An arginine projects from a helix at this site on ribonuclease VapC, and the starting design, a 68-residue minibinder with three helices, meets it with a cluster of glutamates. Beside it lies a hydrophobic patch bordered by histidines and charged residues.

Target sequence: MIVWDTGALVAAADADDQDHARCVELMRRTPRPLLVPYPVLTEVCYLLEREHGTRAEAAFLRSISLGQISLIPLAAADIDRMVELVEKYADFPLGAVDASVFAIAERLGADAIATLDRRHFSVVRPRTPHSFALLP

Starting binder: NAKKVKKEFIKEAKELKKEKKELKKEGKDSKEVKKVKKEQKAIAAEYYFLAPFSPGAESEEEVQELLA

That arginine is target R55, and it pairs with binder E12, E39 and E46, while binder F49 rests on target A13, L48 and F60. All structures and outcomes here are computed, and none is confirmed by experiment. Every edit is to the binder, and each candidate is compared with the parent sequence, meaning the best design so far.

### Candidate 1: positions 41 and 58

K to S at position 41, with E to R at position 58, leaves computed binding about level. Serine gives up the salt bridge to target D16 but still touches target H52, while the new arginine finds no steady partner. The parent sequence stays.

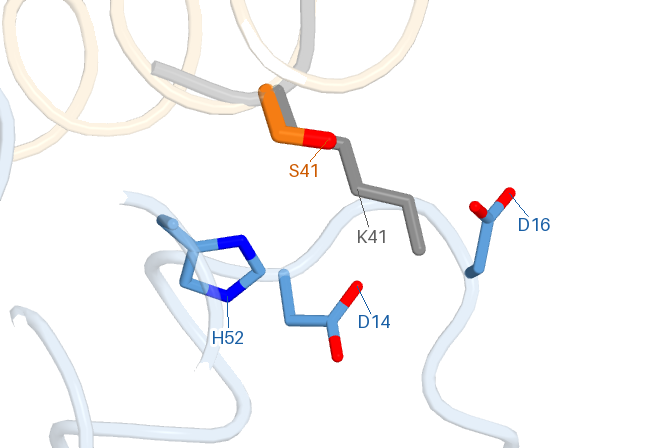
K to S at position 41, with the old side chain gray, the new one orange, and target D14, D16 and H52 blue. The close-ups each come from a single predicted structure, whose polar contacts are dashed; the description keeps to bonds found in a majority of the models.

### Candidate 2: position 39

E to D at position 39 has no appreciable predicted effect and is not kept. The shorter acid loses the salt bridge to target R55, so this particular bridge seems dispensable, perhaps because binder E12 and E46 also serve that arginine.

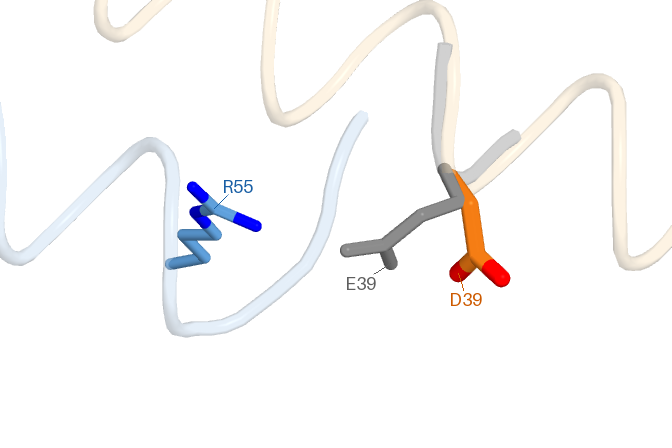
E to D at position 39, shown with target R55.

### Candidate 3: positions 38 and 64

K to Y at position 38, with Q to W at position 64, is disfavored by the calculation. In the parent sequence, the lysine lies against target H52 and the glutamine grazes target A15 and H20. The edited binder cannot be placed reliably, so the new contacts are unknown.

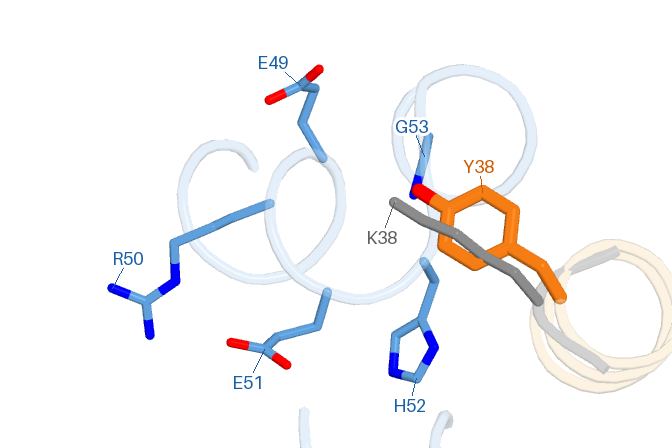
K to Y at position 38, near target E51, H52 and G53.

### Candidate 4: positions 38 and 64

K to Y at position 38, now with Q to L at position 64, also has a negative predicted effect. Again the binding geometry is uncertain. Suspicion falls on the shared tyrosine near target H52, although it is never tested alone.

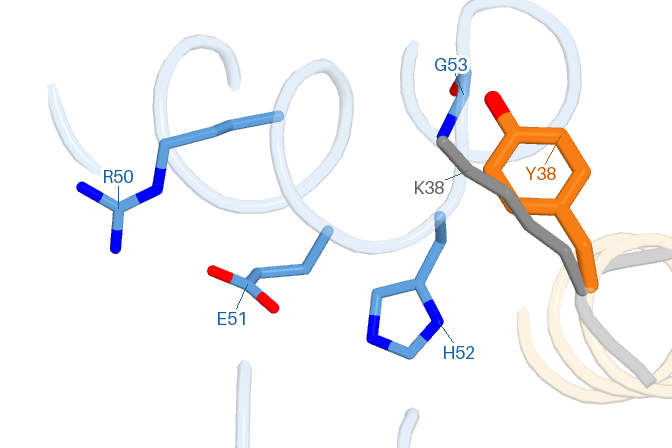
K to Y at position 38, beside target R50, E51 and H52.

### Candidate 5: positions 45 and 47

With A to Y at position 45 and Y to E at position 47, computed binding goes down sharply. The original alanine sits against target A56, whereas the original tyrosine only brushes target R28. Crowding at position 45 is plausible, but there is no dependable structure to check.

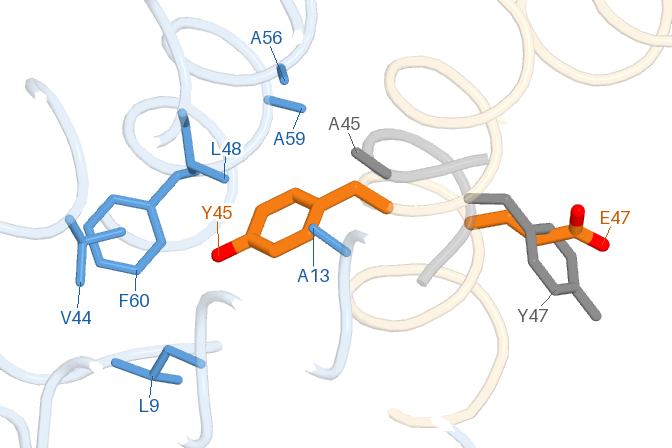
A to Y at position 45 and Y to E at position 47, with target A13, L48, A56 and F60.

### Candidate 6: positions 43 and 52

I to A at position 43, with P to G at position 52, is predicted to stabilize the complex. Position 43 skims target R55 either way. Where proline hardly reaches target R32, the glycine backbone hydrogen-bonds to target R28, and the backbone of binder F53 gains a bond to target R32.

A more flexible loop may settle against these arginines more easily, though neither edit is isolated. Both enter the parent sequence.

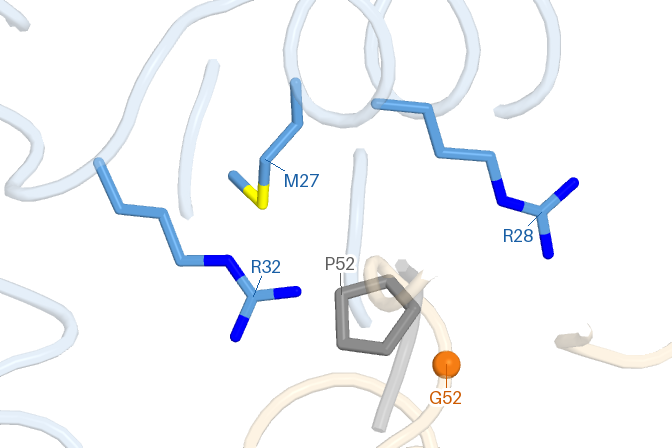
P to G at position 52, with target M27, R28 and R32.

### Candidate 7: positions 50 and 52

L to Y at position 50 plus G to Y at position 52 is strongly disfavored by the calculation. The parent sequence has leucine against target A59 and R62, and glycine bonded to target R28. Bulky rings might disturb either arrangement, but the model settles on no trustworthy placement.

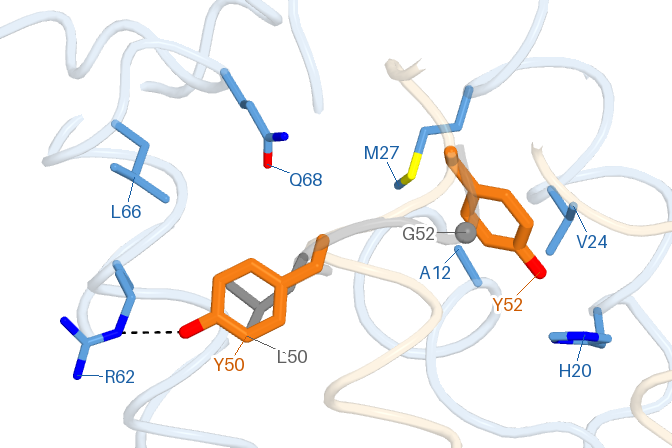
L to Y at position 50 and G to Y at position 52, with target V24, M27, R62 and Q68.

### Candidate 8: positions 41 and 53

K to Y at position 41 and F to Y at position 53 are together about neutral in the prediction. Binder Y41 trades the salt bridge with target D16 for packing on A15 and D16. Binder Y53 leaves the patch around target V24 and M27 to hydrogen-bond with target Q68. Gains and losses may cancel, and neither edit is kept.

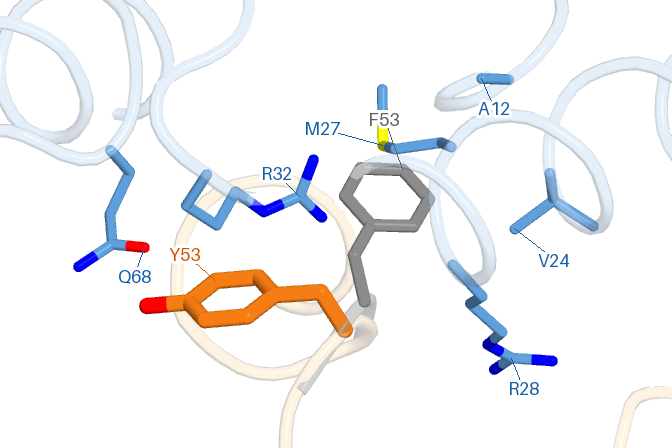
F to Y at position 53, among target V24, M27, R32 and Q68.

### Candidate 9: position 46

E to D at position 46 has a large negative predicted effect. The glutamate forms a salt bridge with target R55 and lies along R55 and A59, while the aspartate version yields no reliable complex. Since the charge is unchanged, reach is probably what matters.

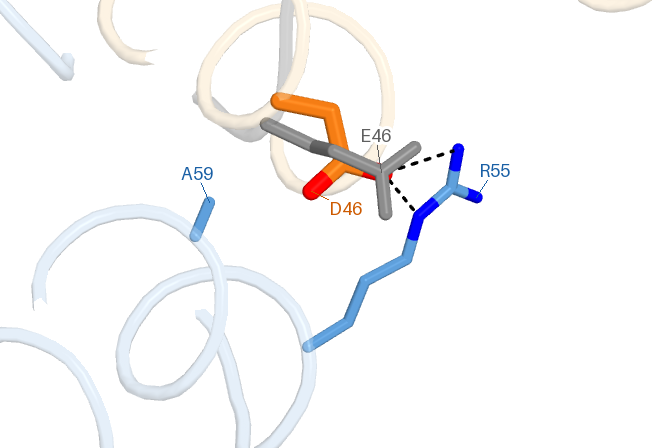
E to D at position 46, with target R55 and A59.

### Candidate 10: position 41

K to L at position 41 makes the design more likely to bind, by the model. Leucine rests against target D16, binder K37 takes over the salt bridge to it, and binder A42 picks up the contact with target H52. The benefit may come from adding nonpolar packing while a neighbor preserves the charge pair. This edit is carried forward.

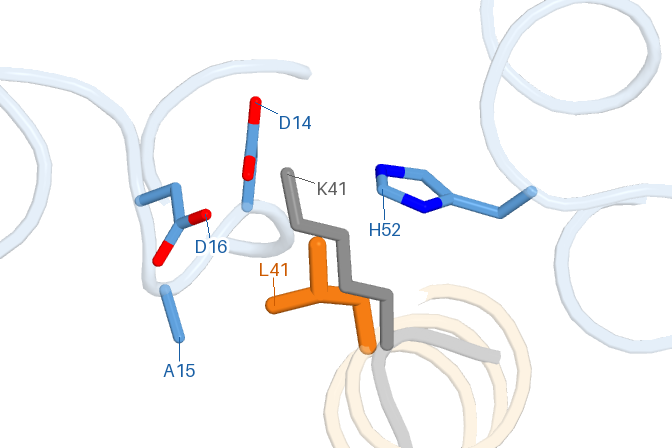
K to L at position 41, with target A15, D16 and H52.

### Candidate 11: positions 45 and 49

A to F at position 45, with F to L at position 49, is predicted to destabilize the complex. The new ring occupies target A13, L48 and F60, formerly covered by binder F49, and the leucine lies toward target M27 and S63. Binder L41 and E46 lose packing on target D16 and R55 respectively, so filling the patch from position 45 may shift the helix unfavorably.

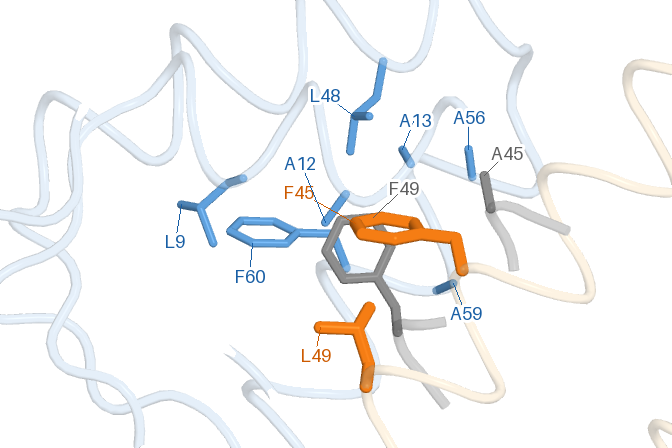
A to F at position 45 and F to L at position 49, with target A13, L48, A59 and F60.

### Candidate 12: positions 41 and 48

After L to D at position 41 and Y to Q at position 48, computed binding falls steeply. The aspartate puts a like charge beside target D16. The glutamine still touches target V24 but loses the tyrosine's hydrogen bond to target H20 and its packing on A13 and H20. Either change could account for the drop.

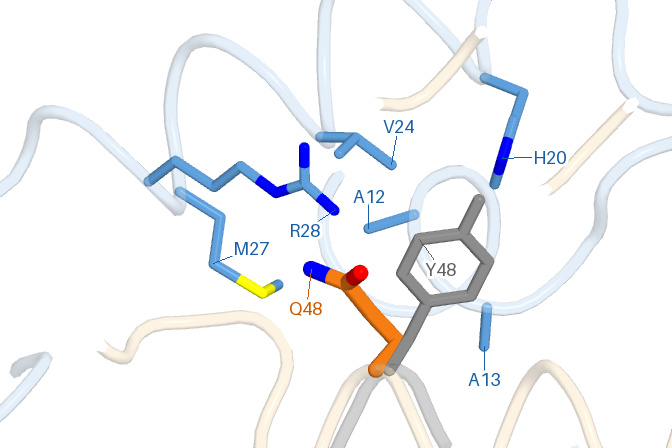
Y to Q at position 48, with target A13, H20 and V24.

### Candidate 13: positions 47 and 53

Y to W at position 47, with F to Q at position 53, leaves the design less likely to bind, by the model. Position 47 remains marginal, just reaching target R28. The glutamine hydrogen-bonds to target R32 but gives up the ring's contacts with target L34 and Q68, which may be a poor trade.

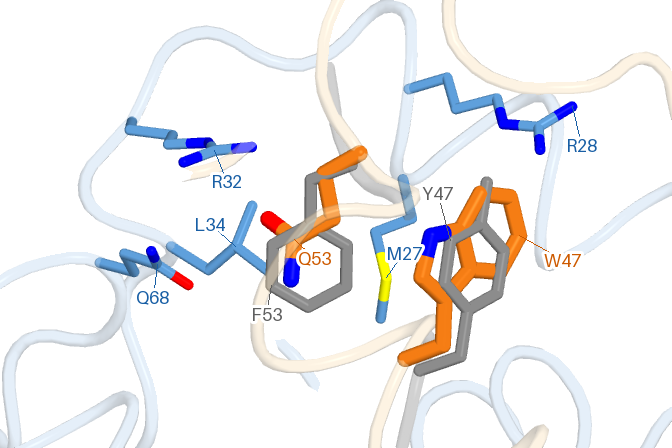
Y to W at position 47 and F to Q at position 53, with target M27, R28, R32 and L34.

### Candidate 14: positions 12 and 41

For E to A at position 12 with L to K at position 41, the predicted effect is strongly negative. Alanine removes a salt bridge to target R55. Lysine reclaims target D16 from binder K37, and binder A42 and A45 come off target H52. Undoing the favored leucine probably contributes, so the cost of losing E12 is unclear.

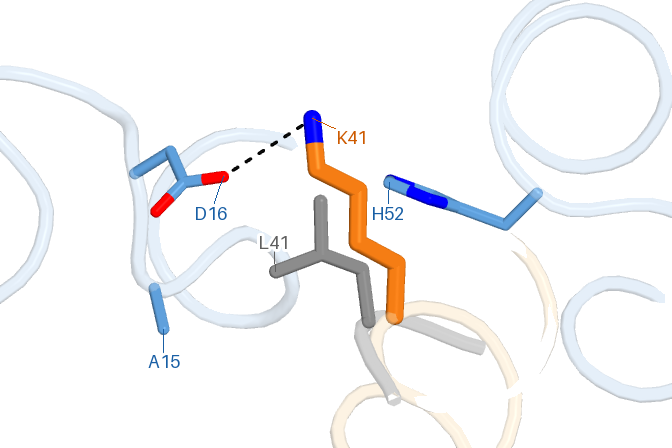
L to K at position 41, with target A15, D16 and H52.

### Candidate 15: positions 54 and 58

With S to Q at position 54 and E to L at position 58, computed binding goes up. The glutamine only grazes target Q68, and position 58 keeps its backbone hydrogen bond to target R28, so direct contacts explain little. Elsewhere, binder A42 meets target R55 and the binder F53 backbone regains its bond to target R32, suggesting an indirect effect. Both edits join the parent sequence.

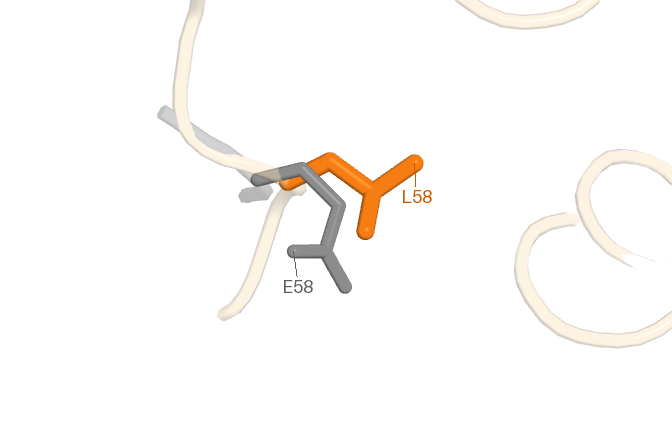
E to L at position 58, with no target residue near enough to draw.

### Candidate 16: positions 41 and 60

L to K at position 41, with E to D at position 60, is predicted to destabilize the complex greatly. Binder E60 hydrogen-bonds to target H20, lies against V24 and pairs with R28, all of which aspartate scarcely reaches. The lysine again displaces binder K37 from target D16, so both edits may carry a cost.

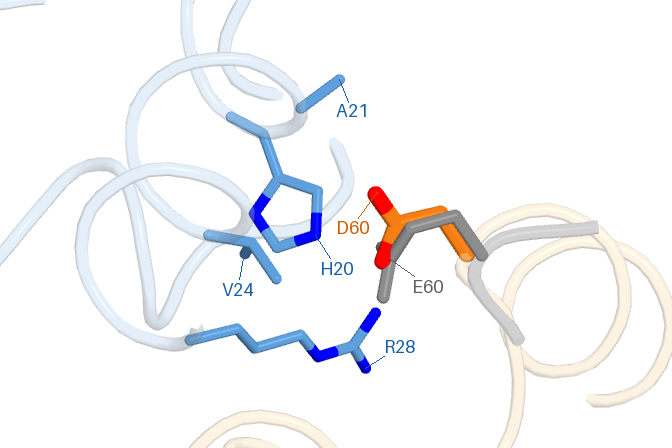
E to D at position 60, with target H20, A21, V24 and R28.

### Candidate 17: positions 43 and 53

The calculation heavily disfavors A to D at position 43 combined with F to P at position 53. The aspartate does gain a salt bridge to target R55. With proline, however, the contact with target A12 and the backbone bond to target R32 disappear, possibly because its ring constrains the loop.

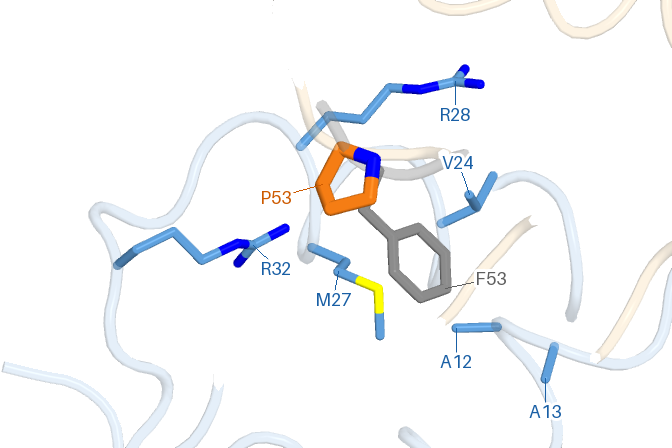
F to P at position 53, with target A12, M27 and R32.

### Candidate 18: position 46

E to D at position 46, made on the current parent sequence, lowers computed binding. This time the contacts can be read: aspartate keeps the salt bridge to target R55 but loses target A59. That supports the idea that glutamate's extra methylene supplies useful reach and packing.

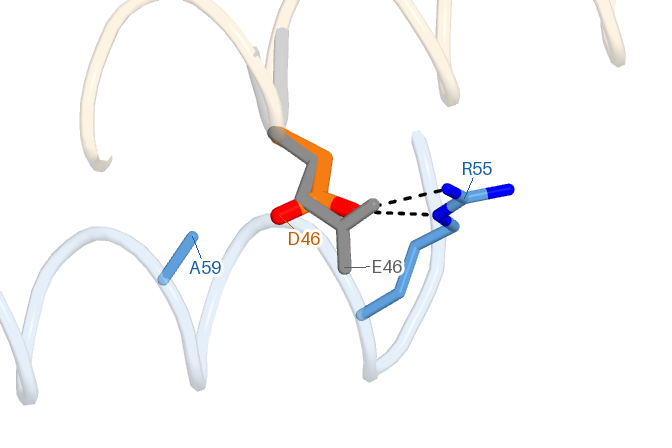
E to D at position 46, beside target R55 and A59.

### Candidate 19: positions 41 and 60

L to K at position 41, with E to N at position 60, makes binding far less likely, by the model. The short, neutral asparagine touches target A21 in place of H20, V24 and R28. Binder K37 again loses target D16, and with lysine also present, the share due to position 60 cannot be separated.

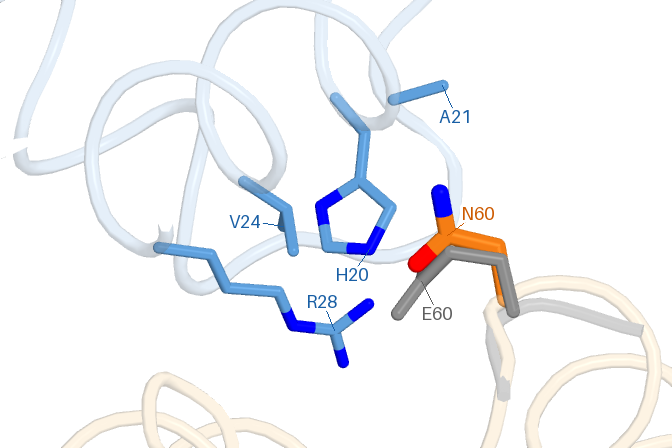
E to N at position 60, with target H20, A21, V24 and R28.

### The best design and what the target favors

Candidate 15 is the best overall, with computed binding far above the start and a confidently modelled interface. It carries L41, A43, G52, Q54 and L58.

Final sequence: NAKKVKKEFIKEAKELKKEKKELKKEGKDSKEVKKVKKEQLAAAAEYYFLAGFQPGALSEEEVQELLA

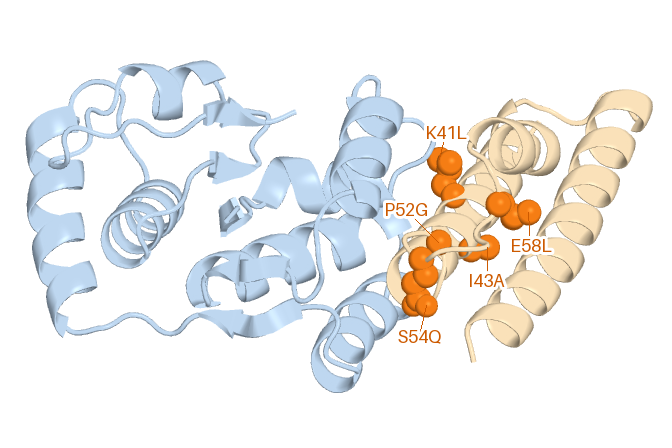
The whole final complex, with the target pale blue, the binder pale orange, and side chains that differ from the start as orange spheres.

The predictions favor an interface built on the binder's second helix. The clearest preferences, from single edits, are glutamate over aspartate at position 46, spanning target R55 and A59, and leucine over lysine at position 41, leaving binder K37 to pair with target D16.

Paired edits give softer guidance. They favor a small residue at 45, phenylalanine at 49 on the hydrophobic patch, leucine at 50, and tyrosine at 48 against target H20. In the loop, glycine at 52 and an aromatic ring at 53 suit the surface around target M27, R28 and R32. Glutamates at 12 and 60 complement target R55 and R28 respectively.

By the same predictions, avoid shortening the acids at 46 and 60, placing an acid at 41, putting proline or glutamine at 53, or adding bulky rings at 38, 45, 50 or 52.